Engineer: The target is a metal-sensitive transcriptional regulator from Trueperella pyogenes.

Target sequence: MTTARNYLQPPRTMDLATKLATRVESKPMTNEELRAEQRKALNRLKRARGQLNAVIDNFENGGQCVDVIHQLAAVTSALNKAGYTIVAAAMKNCVLSENPTTSPEELEKAFSSLA

Starting minibinder: MTEKEREKIRKKHAILKKAEAEARKAFSELFSQPRTAESEKRFLKRFDKIEEKYDKMLDEVEAEQ

Here is the predicted structure of the unmutated complex.
Amino acid sequence: MTTARNYLQPPRTMDLATKLATRVESKPMTNEELRAEQRKALNRLKRARGQLNAVIDNFENGGQCVDVIHQLAAVTSALNKAGYTIVAAAMKNCVLSENPTTSPEELEKAFSSLA
Amino acid sequence: MTEKEREKIRKKHAILKKAEAEARKAFSELFSQPRTAESEKRFLKRFDKIEEKYDKMLDEVEAEQ
């Protein structure tokens, strides 16, 4: 858990990845696997953010409409991948946790709401 | 953007949809029966295989020039 990466205030005590890892109290090896999945999801969101920034820059600089739209499609694809990773990690957490706070039905609905 | 790049985007989207369907099916099947340590272990192995398979397919599509 050591090095804090925080998104909100208070920054370094409770972020999303930490909350998910804390909720999954299982064997130490399993916690490491879950944290790796949370990190993968975060990295995919960061990648999508970078792609979106490029789209915004192209749009602001008068890029051709078709090119901007195709770039946006790439962002949508990246976000779908990030969403899949987040829900997949939550499903594994649901199975591993002794007292999950999210029902299997809620998680299945989250999967079906992903485009 | 080239037609090749657009085709990559379409391929990745289709791969993700298949991954979603397989993961949902595995999850639904686990909860359609009494949970045991054995059924949970099988689910986790199946889920890991699904993720590994589709992550590899996505990486291969991305790596193509």

Analyst: All structures and binding effects here are computed, not measured.

Engineer: The first variant changes the binder's phenylalanine 27 to tryptophan, leucine 58 to phenylalanine and aspartate 59 to glutamine. What happens?

Analyst: The set is predicted to be helpful and becomes the template, the design that later substitutions build on. In helix 1, Trp27 keeps the target's Met91, Pro104 and Leu107 and adds Cys94 and Val95. In helix 2, Phe58 rests against target Lys81, which leucine only grazed, while Gln59 makes no lasting contact. The larger rings plausibly bury more nonpolar surface, though neither is tested alone.

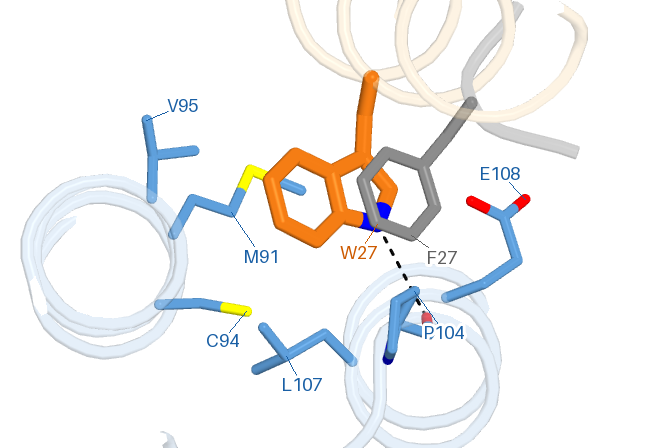
Phenylalanine 27 to tryptophan near Met91, Cys94, Val95, Pro104 and Leu107, with the old side chain gray, the new one orange and target residues blue. Only one of the repeated predictions is pictured each time, with dashes for its possible hydrogen bonds; the text goes by what most predictions agree on, which may be fewer bonds.

Engineer: What about tryptophan 27 to phenylalanine, alanine 37 to serine and phenylalanine 58 to leucine?

Analyst: That is predicted to be harmful, so the template stands. Phe27 reaches the same target residues as tryptophan, and position 37 stays off the interface. Leu58 mostly lets go of target Lys81, and binder Ala23 loses target Phe111. Ring size may therefore matter in both places.

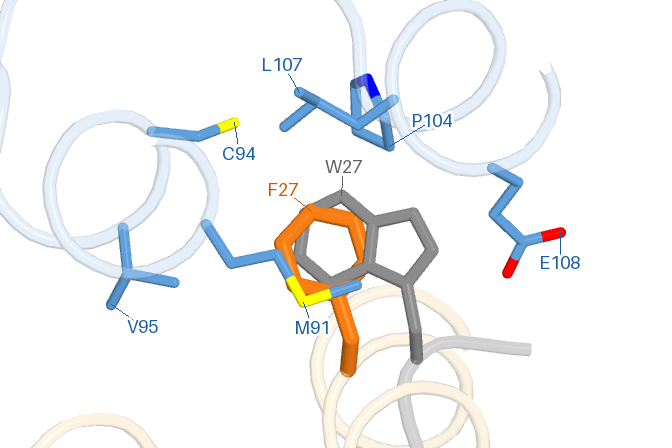
Tryptophan 27 to phenylalanine beside the target's Met91, Val95, Pro104 and Leu107.

Engineer: And leucine 44 to histidine, glutamate 51 to phenylalanine and phenylalanine 58 to histidine, all in helix 2?

Analyst: These are predicted to be very harmful and are dropped. No reliable binding arrangement emerges. In the template, Leu44 lies against the target's Val95, Glu51 pairs with its Lys92, and Phe58 covers its Lys81. Polar histidines may suit those packing roles poorly, and phenylalanine cannot form a salt bridge.

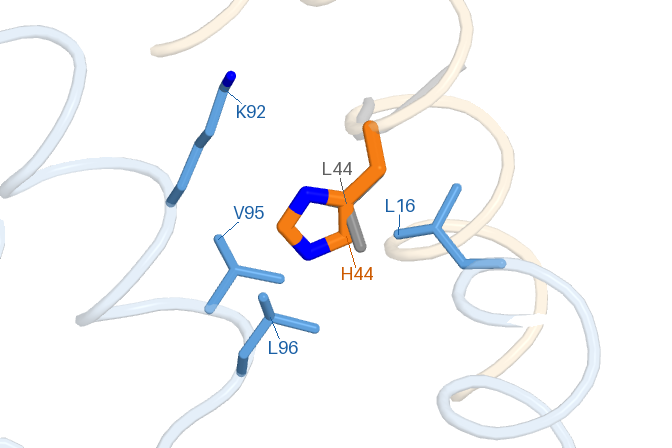
Leucine 44 to histidine, overlaid on the template's pose, near the target's Lys92, Val95 and Leu96.

Engineer: How does alanine 19 to glutamine do alone?

Analyst: It is predicted to be helpful, and Gln19 joins the template. Alanine hardly reaches target Tyr84, whereas the longer glutamine lies against it, probably covering more of the ring. Binder Ala23 also gains Tyr84, and binder Phe43 gains target Met91.

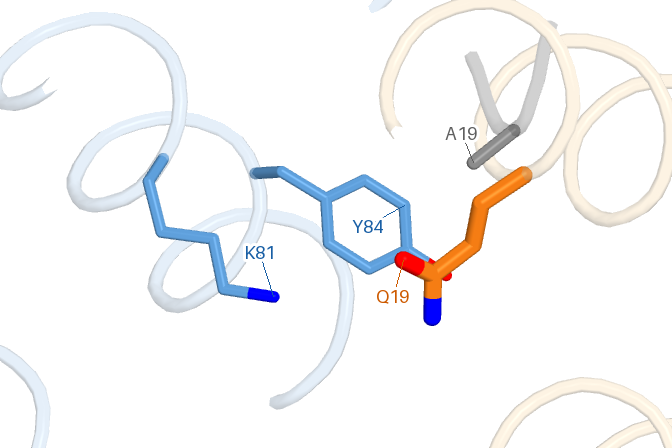
Alanine 19 to glutamine beside the target's Lys81 and Tyr84.

Engineer: What of alanine 23 to glycine, arginine 24 to glutamine and phenylalanine 31 to tyrosine?

Analyst: The combination is predicted to be strongly harmful and is discarded. Without its methyl group, position 23 loses target Tyr84 and nearly loses Phe111. Gln24 keeps a hydrogen bond to target Ser112 but gives up the Glu108 salt bridge. Tyr31 moves from the target's Pro104 to its Glu105 and Glu108, and the binder shifts. Glycine may also destabilize helix 1.

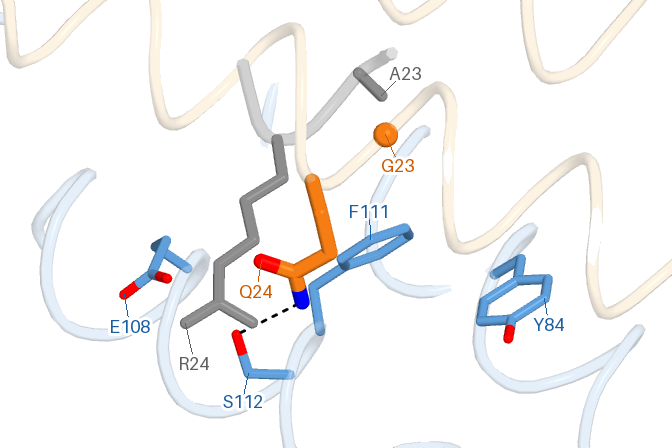
Arginine 24 to glutamine and alanine 23 to glycine near the target's Tyr84, Glu108, Phe111 and Ser112.

Engineer: Suppose we change arginine 35 to methionine, phenylalanine 47 to valine and glutamate 51 to threonine?

Analyst: This too is predicted to be very harmful, and the template stays. The binder's placement becomes uncertain. Phe47 had spanned the target's Ala88, Met91 and Lys92, probably too much surface for valine. Threonine removes the charge that paired with Lys92, and methionine replaces a loop arginine that skimmed target Cys94 and Val95.

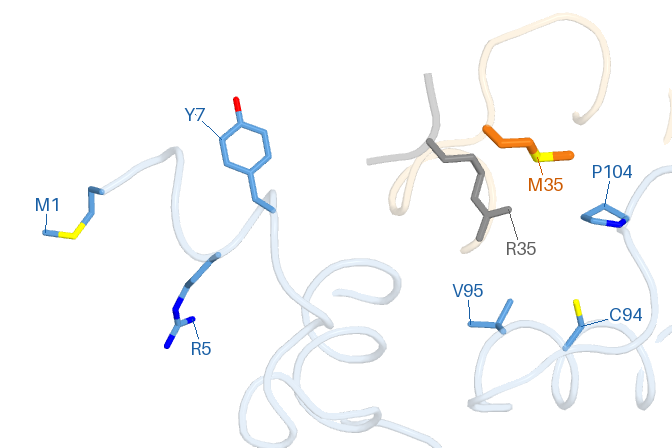
Arginine 35 to methionine near the target's Cys94, Val95 and Pro104.

Engineer: How about glutamine 19 to glutamate with arginine 24 to lysine?

Analyst: The pair is predicted to be harmful and is not kept. Glu19 leaves target Tyr84, perhaps because a charged group prefers water to the ring. Lys24 stays on the target's Phe111 and Ser112 but, despite its charge, misses Glu108. The binder shifts, and its N-terminal end loses target His70 and Ala74.

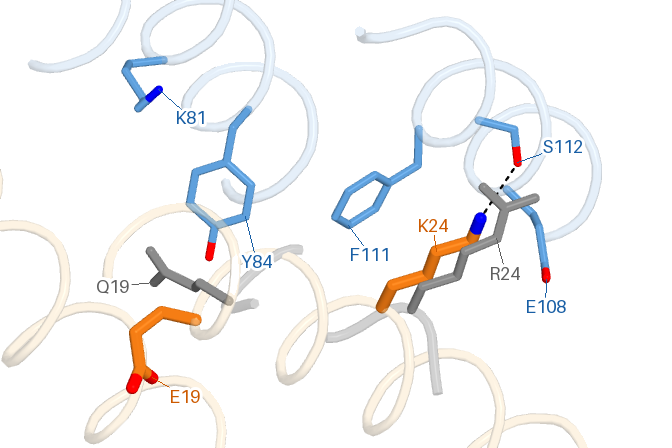
Arginine 24 to lysine and glutamine 19 to glutamate near the target's Tyr84, Glu108, Phe111 and Ser112.

Engineer: And arginine 35 to lysine by itself?

Analyst: It is predicted to be very harmful, so arginine stays. Lysine loses the faint contact with target Cys94 and Val95, the binder moves, and its Phe43 leaves target Met91. Charge alone seems insufficient here, but such light contacts do not explain so large an effect.

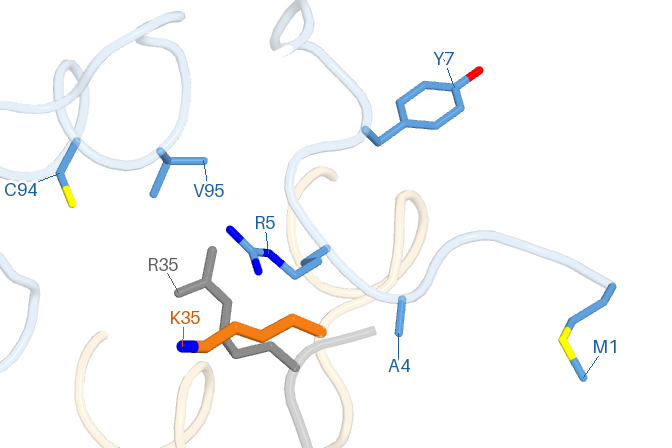
Arginine 35 to lysine near the target's Tyr7, Cys94 and Val95.

Engineer: What follows from alanine 23 to asparagine, phenylalanine 31 to isoleucine and arginine 35 to leucine?

Analyst: They are predicted to be severely harmful and are set aside. No dependable complex is modelled. Asparagine puts a polar group where alanine met the target's Tyr84 and Phe111, isoleucine removes the ring on its Pro104, and the loop again loses arginine. Any could contribute.

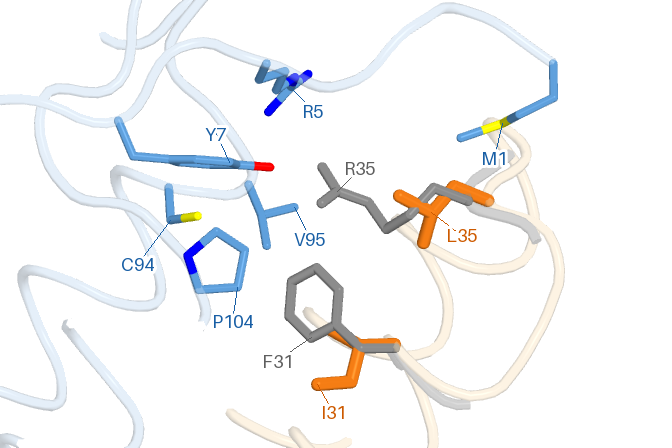
Arginine 35 to leucine and phenylalanine 31 to isoleucine, overlaid on the template's pose, near the target's Cys94, Val95 and Pro104.

Engineer: Next, lysine 17 to threonine, tryptophan 27 to isoleucine and aspartate 48 to phenylalanine?

Analyst: That variant is predicted to be very harmful and goes no further. It has no trustworthy pose. Isoleucine probably cannot fill tryptophan's place among the target's Met91, Cys94, Val95, Pro104 and Leu107. Threonine may be too short for Lys17's hydrogen bond to the backbone of target Leu114. Asp48 has no stable contact in this template.

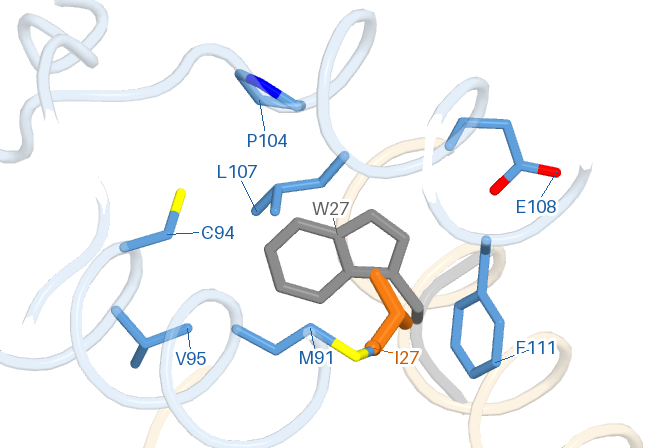
Tryptophan 27 to isoleucine, overlaid on the template's pose, among the target's Met91, Val95, Pro104 and Leu107.

Engineer: What about lysine 17 to phenylalanine and phenylalanine 31 to histidine?

Analyst: Together they are predicted to be harmful, leaving the template unchanged. His31 still meets target Pro104, but Phe17 has no side-chain donor for the Leu114 backbone. The binder shifts, its Ile9 losing target Ala74 and its Leu16 losing target Asn80 and Lys81, which suggests a loosened helix 1.

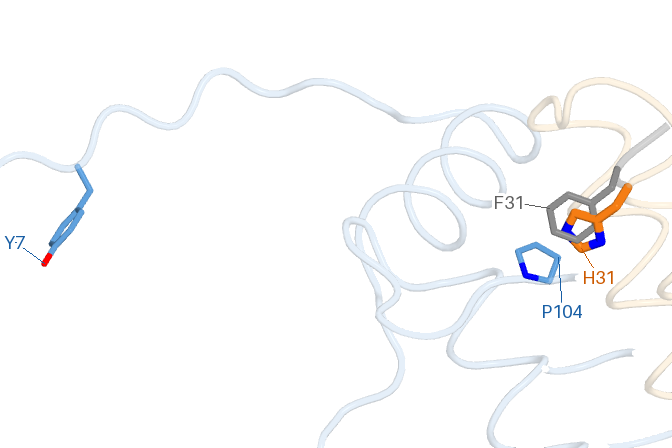
Phenylalanine 31 to histidine near the target's Tyr7 and Pro104.

Engineer: And threonine 36 to valine, leucine 44 to glycine and aspartate 48 to proline?

Analyst: These are predicted to be very harmful and are rejected. Where the binder sits is unresolved. Thr36 and Asp48 had no firm hold on the target, but glycine removes the side chain lying against its Val95 and Leu96. Glycine and proline one turn apart may also break helix 2.

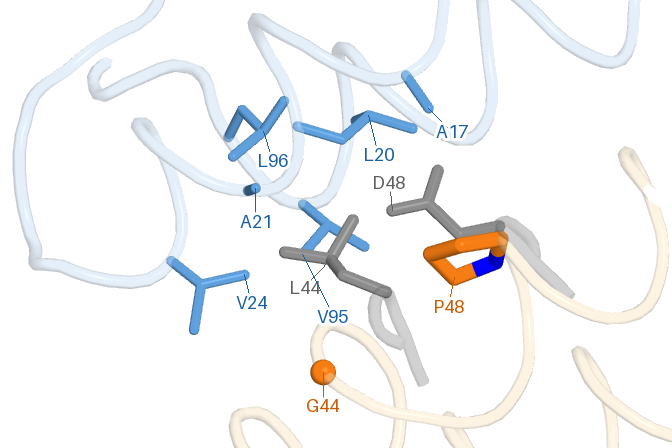
Leucine 44 to glycine and aspartate 48 to proline, overlaid on the template's pose, near the target's Val95 and Leu96.

Engineer: How do arginine 6 to isoleucine, isoleucine 9 to valine and glutamate 51 to glutamine fare?

Analyst: They are predicted to be helpful, and all enter the template. Ile6 lies against target His70 without arginine's hydrogen bond, Val9 keeps target Ala74, and binder Met1 gains target Gln71. Gln51 trades the Lys92 salt bridge for packing and a hydrogen bond with target Tyr84. The old polar pairings appear dispensable, though no single substitution can be credited.

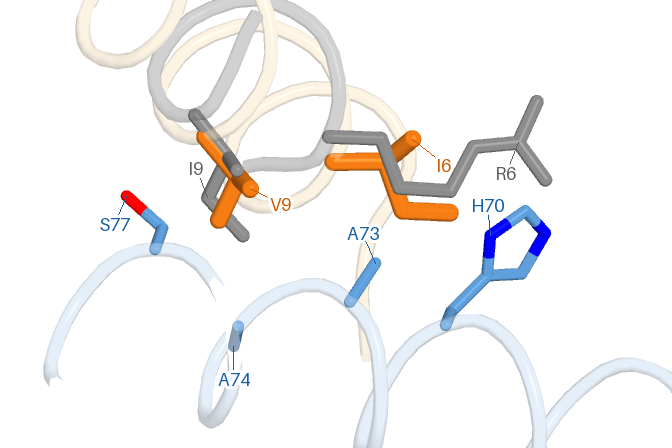
Isoleucine 9 to valine and arginine 6 to isoleucine near the target's His70, Ala73 and Ala74.

Engineer: What about phenylalanine 31 to tryptophan with alanine 37 to serine?

Analyst: The pair is predicted to be strongly harmful and is dropped. Trp31 meets target Pro104 just as phenylalanine does, and Ser37 remains out of contact. Far away, the binder's Met1 and Ile6 lose target His70. The local contacts do not account for the result.

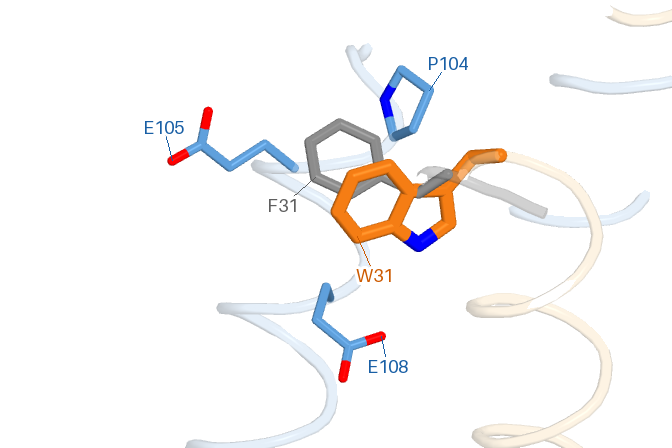
Phenylalanine 31 to tryptophan beside the target's Pro104, Glu105 and Glu108.

Engineer: And valine 9 to leucine, leucine 44 to methionine and phenylalanine 47 to histidine?

Analyst: This set is predicted to be very harmful, so the template holds. It yields no convincing placement. Leu9 and Met44 stay hydrophobic but change the shapes facing target Ala74, Val95 and Leu96. His47 brings polarity to the target's Ala88 and Met91, a plausible but unisolated cause.

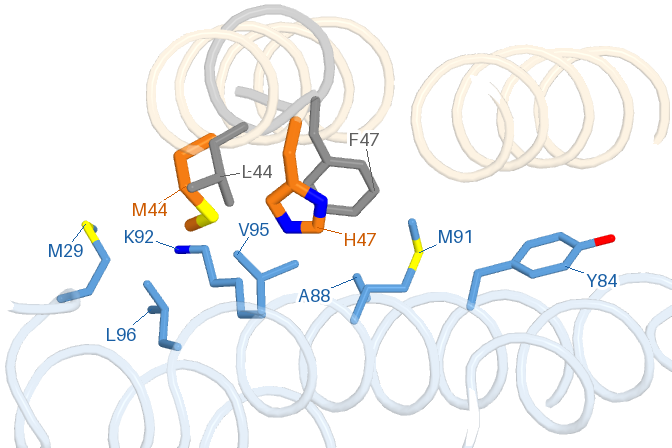
Phenylalanine 47 to histidine and leucine 44 to methionine, overlaid on the template's pose, near the target's Ala88, Met91, Lys92, Val95 and Leu96.

Engineer: What does alanine 23 to serine do alone?

Analyst: It is predicted to be harmful, and alanine remains. Serine keeps target Phe111 but loses Tyr84. As the binder shifts, its Glu20 also leaves Tyr84 and its Arg24 stops packing against Phe111. A hydroxyl seems ill suited to the space between these rings.

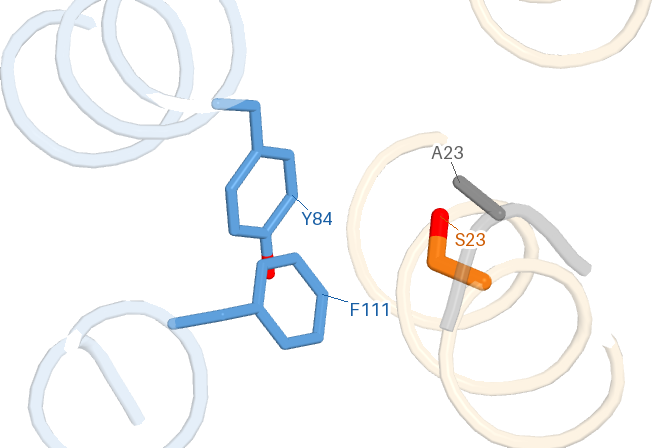
Alanine 23 to serine beside the target's Tyr84 and Phe111.

Engineer: How about alanine 23 to isoleucine, arginine 24 to asparagine and phenylalanine 31 to tryptophan?

Analyst: The variant is predicted to be very harmful and is not adopted. Trp31 adds the target's Glu105 and Glu108, hydrogen bonding to the latter. However, Asn24 loses the Glu108 salt bridge and Ser112 hydrogen bond, while Ile23 and binder Gln51 both lose target Tyr84. Isoleucine may be too bulky there.

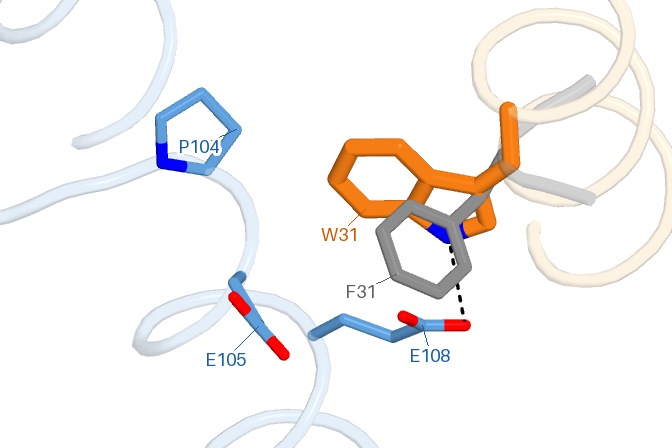
Phenylalanine 31 to tryptophan near the target's Pro104, Glu105 and Glu108.

Engineer: And leucine 30 to phenylalanine with phenylalanine 31 to arginine?

Analyst: The pair is predicted to be helpful and is carried forward. Phe30 settles against target Val95, which leucine only brushed. Arg31 keeps target Pro104 and reaches Glu105 and Glu108, where positive charge plausibly suits, although no salt bridge appears. Binder Arg24 loses its salt bridge to Glu108, while Arg35 gains hydrogen bonds to the target's Cys94 and Val95 backbone.

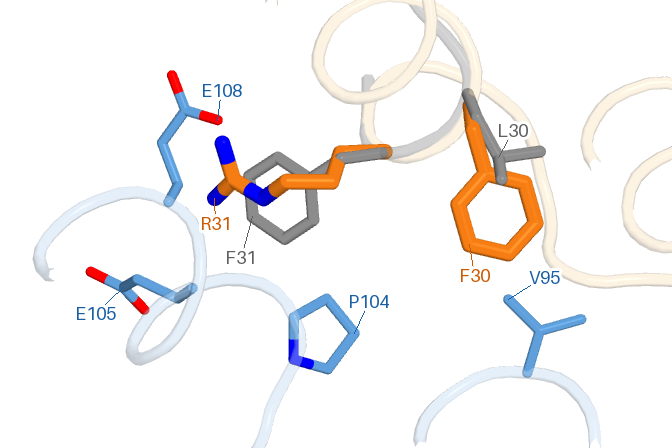
Phenylalanine 31 to arginine and leucine 30 to phenylalanine near the target's Val95, Pro104, Glu105 and Glu108.

Engineer: Which design is best overall?

Analyst: That last variant, which is predicted to be far better than the start and has a confidently modelled interface.

Final sequence: MTEKEIEKVRKKHAILKKQEAEARKAWSEFRSQPRTAESEKRFLKRFDKIQEKYDKMFQEVEAEQ

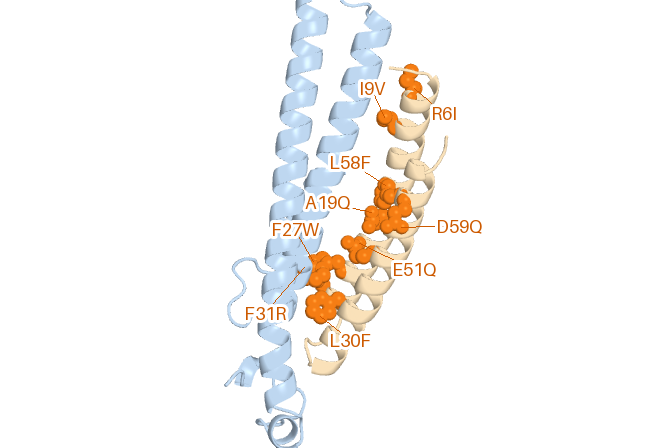
The final complex, with the target pale blue, the binder pale orange and side chains that differ from the start as orange spheres.

Engineer: So what does this target want from a binder?

Analyst: The predictions favor large hydrophobic side chains around the target's Met91, Val95, Leu96 and Pro104, supplied by binder Trp27, Phe30, Phe43, Leu44 and Phe47. At target Tyr84, they favor neutral glutamines at binder positions 19 and 51, with a small, nonpolar Ala23 between Tyr84 and Phe111. Binder Ile6 and Val9 cover target His70 and Ala74, while Leu16 and Phe58 cover target Lys81. Arginine is preferred at binder position 24 by target Phe111, at 31 by the acidic Glu105 and Glu108, and at 35 by the Cys94 and Val95 backbone.

They disfavor lysine at 35 and serine at 23, each tested alone. Less certainly, because the substitutions come in groups, they argue against smaller or polar residues at 27, 44 and 47, negative charge at 19, replacing Lys17, tryptophan at 31, and glycine or proline within the helices.